The target was the beta-hydroxyacyl-(acyl-carrier-protein) dehydratase FabA/FabZ from Chromatiaceae, possibly one domain of it: MTRAIRFSVPADHPALAGHFPGTPMVPGSVILERILALCPTGSSHLDFIKFQHPLIPGREAEVEFGPARDGRALDFRCLQSGRSICAGRLTITP

The starting design was a 90-residue minibinder: SELKRLLDEAYEILNKLAEVGSEEAILDVENLIGQIYIAAMENPKEGIEVLEEIIKEFKGKASKEGEEFLSELERVLKEARKKLKEEEAQ

Folding the sequences together gives this model.
Amino acid sequence: MTRAIRFSVPADHPALAGHFPGTPMVPGSVILERILALCPTGSSHLDFIKFQHPLIPGREAEVEFGPARDGRALDFRCLQSGRSICAGRLTITP
Amino acid sequence: SELKRLLDEAYEILNKLAEVGSEEAILDVENLIGQIYIAAMENPKEGIEVLEEIIKEFKGKASKEGEEFLSELERVLKEARKKLKEEEAQ
Repeated sequence: MTRAIRFSVPADHPALAGHFPGTPMVPGSVILERILALCPTGSSHLDFIKFQHPLIPGREAEVEFGPARDGRALDFRCLQSGRSICAGRLTITP
Repeated sequence: SELKRLLDEAYEILNKLAEVGSEEAILDVENLIGQIYIAAMENPKEGIEVLEEIIKEFKGKASKEGEEFLSELERVLKEARKKLKEEEAQ
């Protein structure tokens, strides 16, 4: 069963200071931190990630985790406003 | 090694970032960060050494965009240090 978890990165997040005036974007390392923290198993490591569109701060985004594969791997997608922000795979660690 | 190859790309990007403002170029940077993260977490001791070197080399010398890239590398470095500490505690 997939899980969808809503989140947003505040527009005043410290990592956003000076980040592309006029076109605010969340750094990929911040996005990655959020996805790892939101992982439903709690402990995981990243197999791969592909960033596809920039994440806009201050607006709601969503991370969808797929069903566990081989009991240990979770695919994920991050979406915002109908756009796929990134996708990847986590391996669950005990 | 993969980590060394990725960090060679990071050096190239840091030398060019003042010239870049497109969404495609930004995504290239973020995708490189993801690859560096994965490689550093697989070999945290090597990751810490090479990340510290590149950050030290460019800190205070980079463009505004380069400073943002370095900030992302610093976050990767923090995670690699955490990973190494966990491994040494086992």

The target site comprised a helical stretch from Gly28 to Leu36, a strand from Leu46 to Phe51, and loops bearing His19, Phe20, Met25, Pro27 and Gln52 to Pro54. The binder's helix 2 ran along the strand and the helical stretch, while its helix 4 faced target His19, Ser29 and Glu33. All structures and outcomes here were computed, and nothing was measured in a lab.

## Round 1: E68Y+E79R

E68Y+E79R was predicted to strengthen binding. Binder Glu68 had touched only target His19, whereas Tyr68 also reached Phe20 and Pro27 and hydrogen-bonded to the Met25 backbone. Binder Arg79 made no lasting contact, but it replaced an acid that had sat near the like-charged target Glu33. Either the extra packing or the relieved repulsion could have helped. Both swaps were kept.

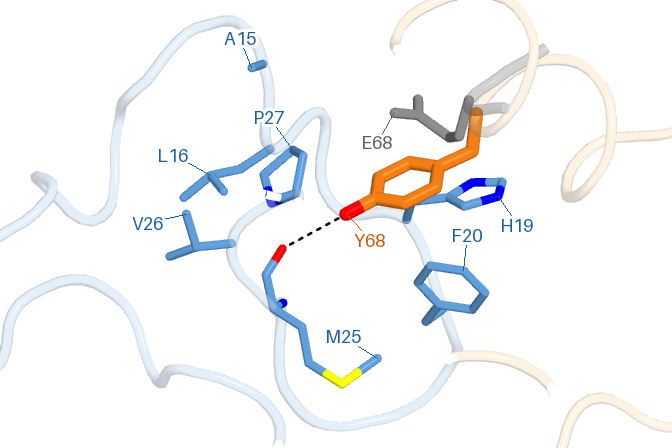
E68Y beside target His19, Phe20, Met25 and Pro27, with the old side chain gray, the new one orange and target residues blue. Only one of the repeated predictions is pictured each time, with dashes for its possible hydrogen bonds; the text goes by what most predictions agree on, which may be fewer bonds.

## Round 2: E23D+L27V+E42D+E65L

With E23D+L27V+E42D+E65L, predicted binding was essentially unchanged. The shorter Asp23 still met target Pro54, Val27 still lay against target Phe51, Gln52 and His53, and Leu65 kept target Phe20. Binder Asp42 added a hydrogen bond to target His45, with no net benefit. The set was dropped.

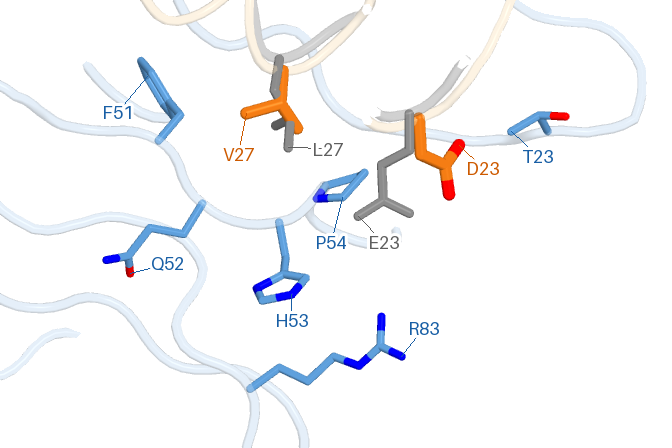
L27V and E23D near target Phe51, Gln52, His53 and Pro54.

## Round 3: E23I+K64T

E23I+K64T was predicted to be tolerated, without any gain. Binder Ile23 added target Met25 to its Pro54 contact, and Thr64 grazed target Gly18 where the lysine had held no stable contact. Extra nonpolar surface at this edge seemed to count for little, and neither swap was kept.

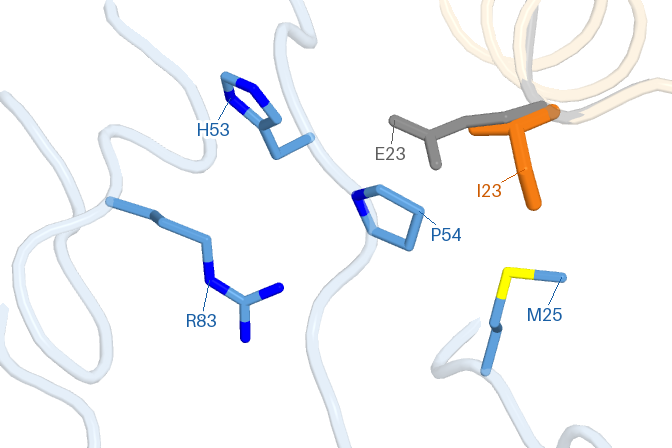
E23I near target Met25 and Pro54.

## Round 4: Y37V+E72Q

Y37V+E72Q was expected to be a much weaker binder and was discarded. Binder Tyr37 had covered target Leu32, Leu36 and Leu46, but the small valine reached only Leu32. Binder Gln72 kept its hydrogen bonds to target Ser29 and lost the one to the Gly28 backbone. A new salt bridge from binder Arg75 to target Glu33 did not compensate. Uncovering the leucines was a plausible cause, though this round could not separate the swaps.

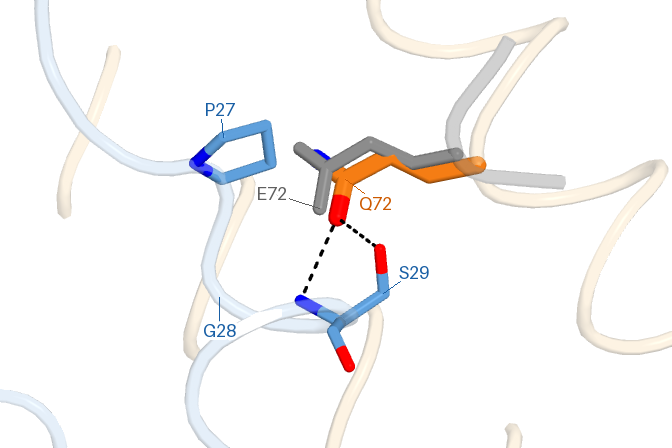
E72Q beside target Pro27, Gly28 and Ser29.

## Round 5: E23T+E30V+G34M+R79E

The combination E23T+E30V+G34M+R79E was predicted to destabilize the complex. Binder Glu30 had lain against target Pro27, Gly28 and Phe51 and hydrogen-bonded to the Gly28 backbone; valine retained only Phe51. Binder Met34 reached target Gly28, Ser29, Ile49 and Phe51, yet binder Glu72 lost its own bond to Gly28, perhaps through crowding. Thr23 left target Pro54, and binder position 79 became acidic again. No single swap could be blamed, and all were dropped.

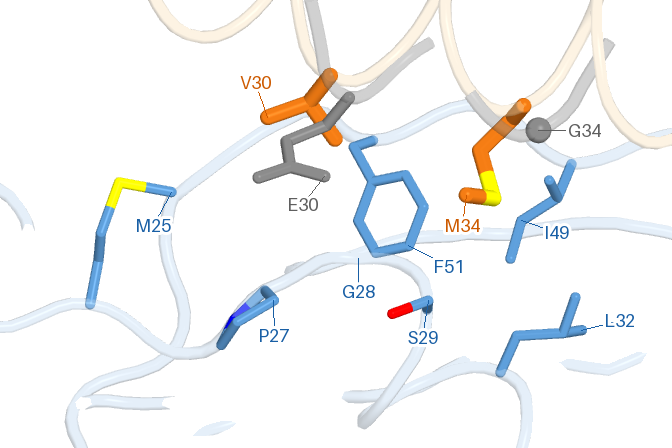
E30V and G34M among target Pro27, Gly28, Ser29, Ile49 and Phe51.

## Round 6: I38E

On its own, I38E was predicted to be severely damaging, and it was rejected. Binder Ile38 had rested on target Leu46 and Phe48, while the variant could not be placed reliably on the target. A carboxylate against those nonpolar side chains would probably shed water without finding a polar partner.

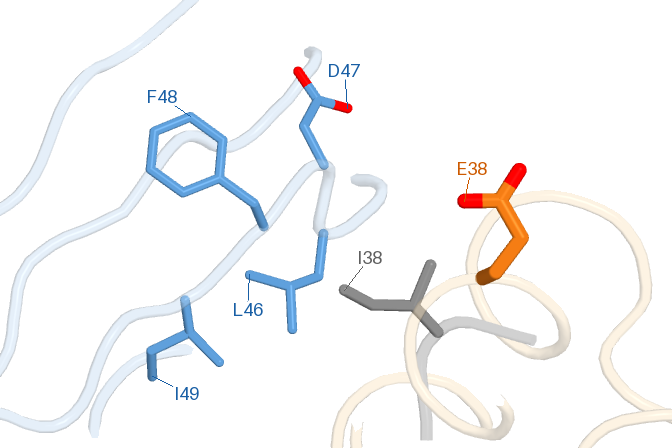
I38E, laid onto the earlier design's pose, beside target Leu46, Asp47 and Phe48.

## Round 7: Y68E

Reverting with Y68E made no clear difference to predicted binding. The glutamate gave up the ring's contacts with target Phe20, Met25 and Pro27, but touched Gly18 and hydrogen-bonded to the side chain and backbone of His19. This loop apparently accepted either chemistry, which suggested that E79R had supplied much of the gain in round 1. Tyr68 stayed in the best design so far.

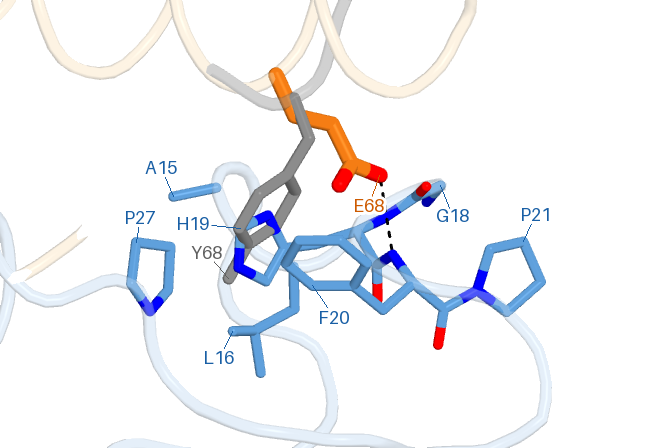
Y68E near target Gly18, His19, Phe20 and Pro27.

## Round 8: N15E+Y37F+E42K+R79Y

N15E+Y37F+E42K+R79Y gave a better predicted binder. Binder Phe37 covered the same three target leucines as tyrosine, so the hydroxyl appeared dispensable. Tyr79 settled against target Glu33 and Leu36, which the arginine had not engaged, and binder Lys78 gained a salt bridge to Glu33. Neither Glu15 nor Lys42 held on to the target. The new contacts from helix 4 offered a likely but unproven explanation, and all four swaps were carried forward.

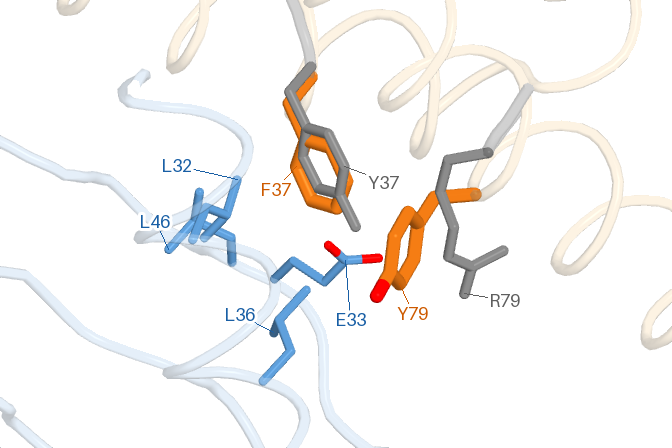
Y37F and R79Y against target Leu32, Glu33, Leu36 and Leu46.

## Round 9: L27F+E72V

L27F+E72V was predicted to weaken binding drastically and was discarded. No trustworthy arrangement of the complex emerged, so only the old contacts offered clues. Phenylalanine may have been too bulky where binder Leu27 had met target Phe51, Gln52 and His53. Valine, with no polar side chain, could not reproduce binder Glu72's hydrogen bonds to target Gly28 and Ser29.

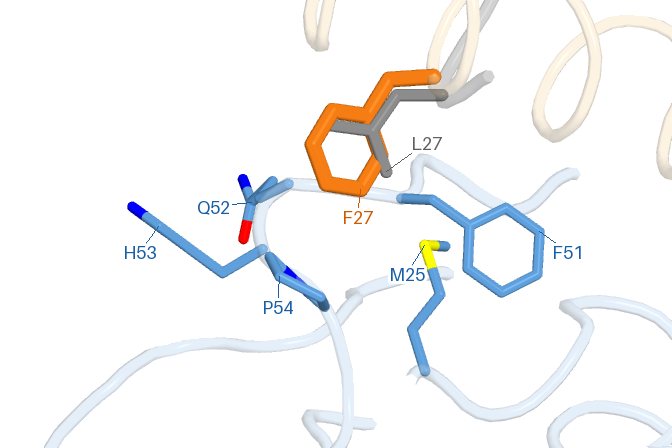
L27F near target Phe51, Gln52 and His53.

## Round 10: F37L+Y79F

A poorer predicted binder came from F37L+Y79F. Binder Phe79 preserved the contacts with target Glu33 and Leu36, but Leu37 lost Leu36 and only brushed Leu32 and Leu46. Binder Glu30 and Ile33 also lost packing against target Gly28 and Ser29, respectively. Together with round 4, this suggested that spanning the leucine patch took an aromatic ring. The pair was dropped.

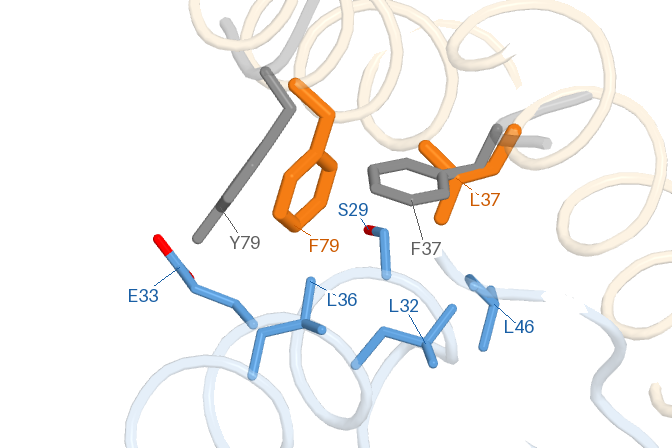
Y79F and F37L near target Leu32, Glu33, Leu36 and Leu46.

## Round 11: N31Y+R75L

N31Y+R75L was predicted to destabilize the complex greatly. Binder Asn31 had packed against target Lys50 and Phe51 and hydrogen-bonded to the Phe51 backbone; tyrosine merely skimmed Ile49 and Phe51. Binder Leu75 still touched target Ser29, but lost the arginine's hydrogen bond to it and its contact with Val30. Each swap removed a polar anchor, so either could have been responsible, and neither was kept.

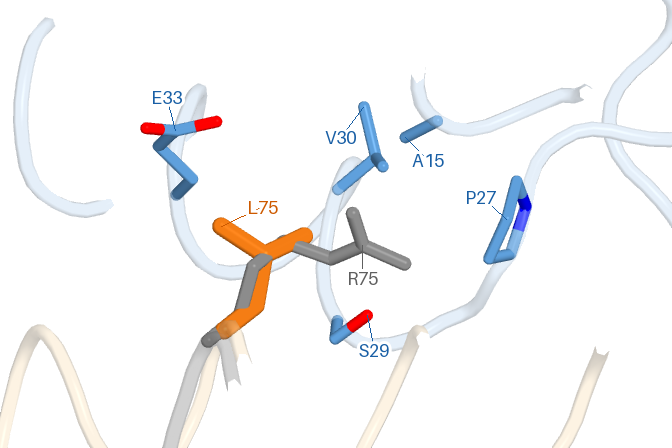
R75L near target Ser29, Val30 and Glu33.

## Round 12: I26K+G34D+I38M+E72D

I26K+G34D+I38M+E72D was expected to be a far weaker binder, and no dependable docking was found. Lys26 put a charge where binder Ile26 had met target Phe20 and Met25, and Asp34 added another near target Leu46 and Ile49. Met38 reshaped the contact with target Leu46 and Phe48, while Asp72 may have been too short to reach target Gly28 and Ser29. Their effects could not be untangled, and the set was rejected.

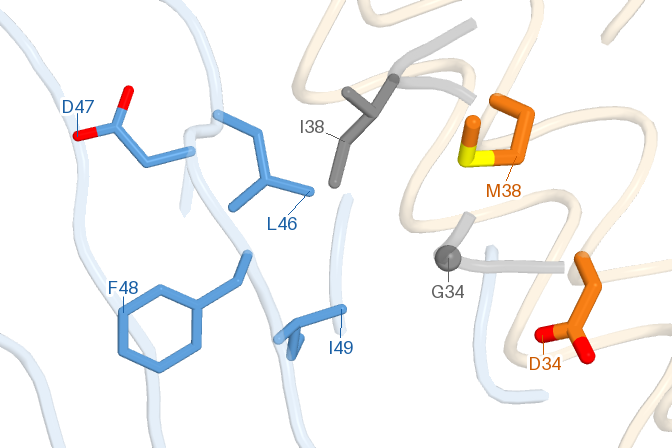
I38M and G34D, laid onto the earlier design's pose, beside target Leu46 to Ile49.

## Round 13: Y79H

Y79H was predicted to be tolerated, with no real change. Binder His79 lost target Leu36 but hydrogen-bonded to Glu33, which binder Arg75 now also touched. A polar contact seemed to make up for the lost packing. Tyr79 was retained.

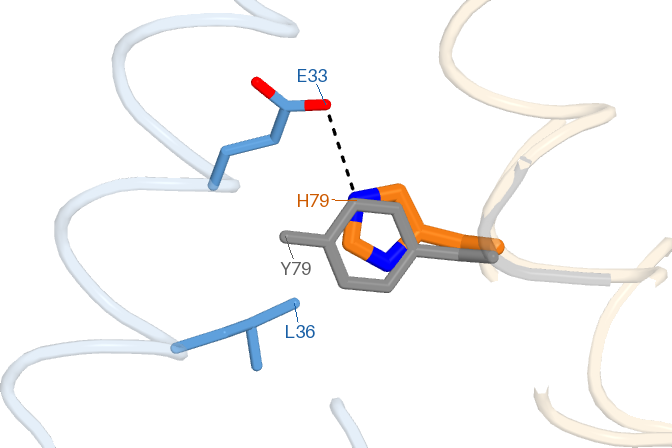
Y79H beside target Glu33 and Leu36.

## Round 14: E23D

E23D alone left predicted binding about where it had been. The shorter binder acid no longer reached target Pro54, while binder Tyr79 picked up a hydrogen bond to target Glu33. As in rounds 2 and 3, binder position 23 looked peripheral, and Glu23 stayed.

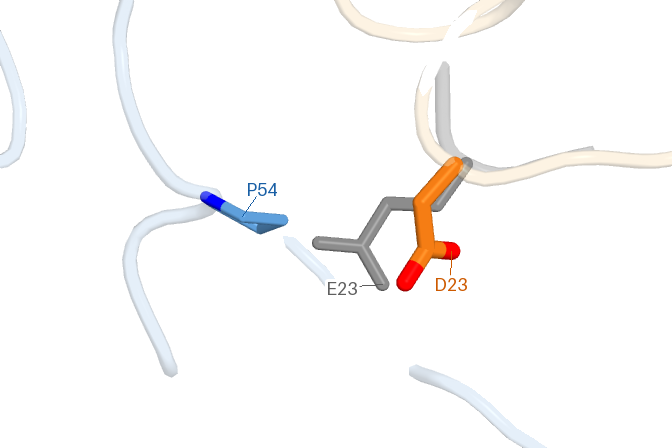
E23D near target Pro54.

## Round 15: E72Q

By itself, E72Q was predicted to be advantageous and was kept. Binder Gln72 matched the glutamate's packing on target Pro27 and Ser29 and its hydrogen bonds to Gly28 and Ser29. Nearby, target Glu33 gained a salt bridge from binder Arg75 and a hydrogen bond from Tyr79. A neutral amide may have been easier to bury, while freeing Arg75 from a competing acid. The result also pointed to Y37V as the liability in round 4, although the background had since changed.

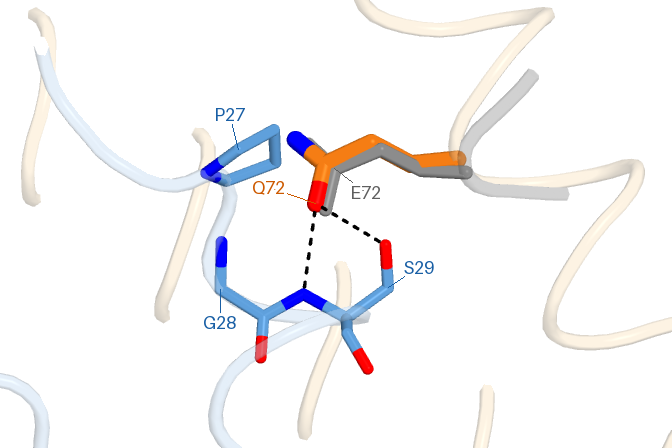
E72Q against target Pro27, Gly28 and Ser29.

## Round 16: I33F+K78R

I33F+K78R was predicted to weaken binding and was dropped. Binder Phe33 added target Gly28 and Leu32 to the isoleucine's Ser29 contact, but binder Glu30, Phe37 and Arg75 lost packing on target Gly28, Leu36 and Val30, respectively. The ring may have wedged the surfaces apart. Binder Arg78 also failed to keep the lysine's salt bridge to target Glu33, so either swap could have contributed.

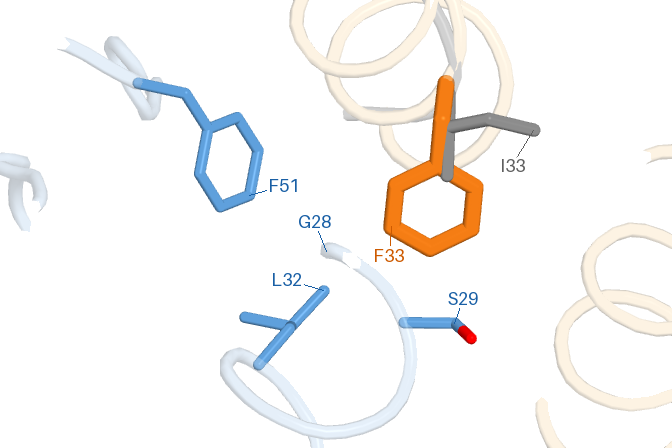
I33F near target Gly28, Ser29 and Leu32.

## Round 17: I38D

I38D produced a much poorer predicted binder and was rejected. The aspartate lost binder Ile38's packing on target Leu46 and Phe48 and sat close to the like-charged target Asp47. Binder Glu30 and Ile33 also slipped from target Gly28 and Ser29. As with glutamate in round 6, an acid appeared to be a poor match for this part of the strand.

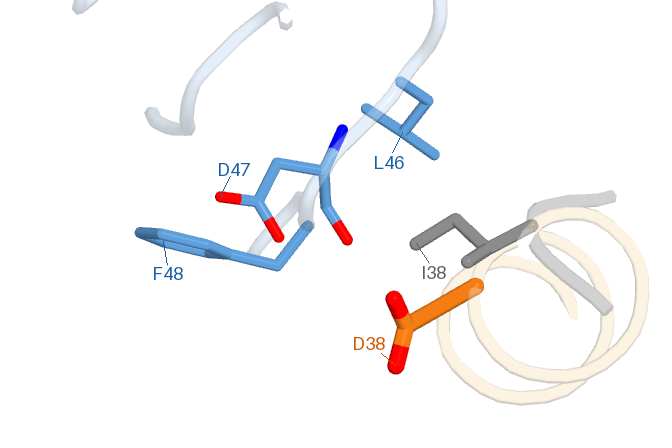
I38D beside target Leu46, Asp47 and Phe48.

## The resulting design

The best design overall came from round 15 and carried N15E+Y37F+E42K+E68Y+E72Q+E79Y relative to the start. It was expected to be a much stronger binder than the starting design, and its interface was modelled with confidence.

Its sequence was: SELKRLLDEAYEILEKLAEVGSEEAILDVENLIGQIFIAAMKNPKEGIEVLEEIIKEFKGKASKEGEYFLSQLERVLKYARKKLKEEEAQ

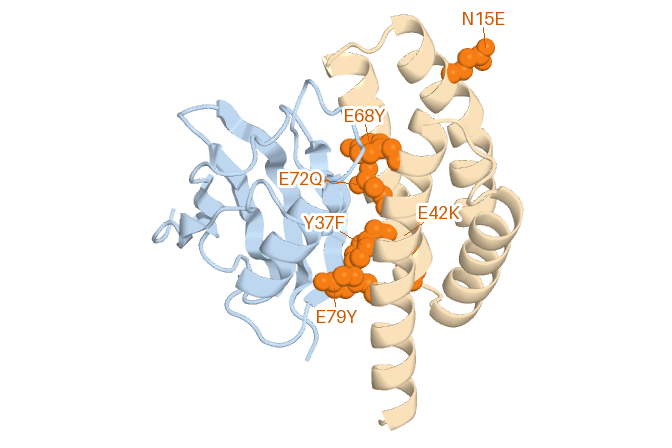
The whole final complex, with the target pale blue, the binder pale orange and side chains that differ from the start as orange spheres.

## What this target wanted

The predictions favored a nonpolar center on the binder's helix 2: an aromatic ring at position 37 across target Leu32, Leu36 and Leu46, and Ile38 against target Leu46 and Phe48. Around it they favored hydrogen bonds to the target backbone, from binder Glu30 to Gly28, Asn31 to Phe51, and Gln72 to Gly28 and Ser29. Of these positions, only 38 and 72 were changed alone, so the others were less certain.

Opposite target Glu33, the models preferred positive or hydrogen-bonding partners: binder Arg75, Lys78, and tyrosine or histidine at 79. Binder position 23 was permissive, and 68 accepted tyrosine or glutamate.

The predictions argued most clearly against an acid at binder position 38. With less certainty, they disfavored an acid at 79, smaller aliphatic residues at 37, added bulk at 27, 33 or 34, and any swap that removed the hydrogen bonds at 30, 31, 72 or 75.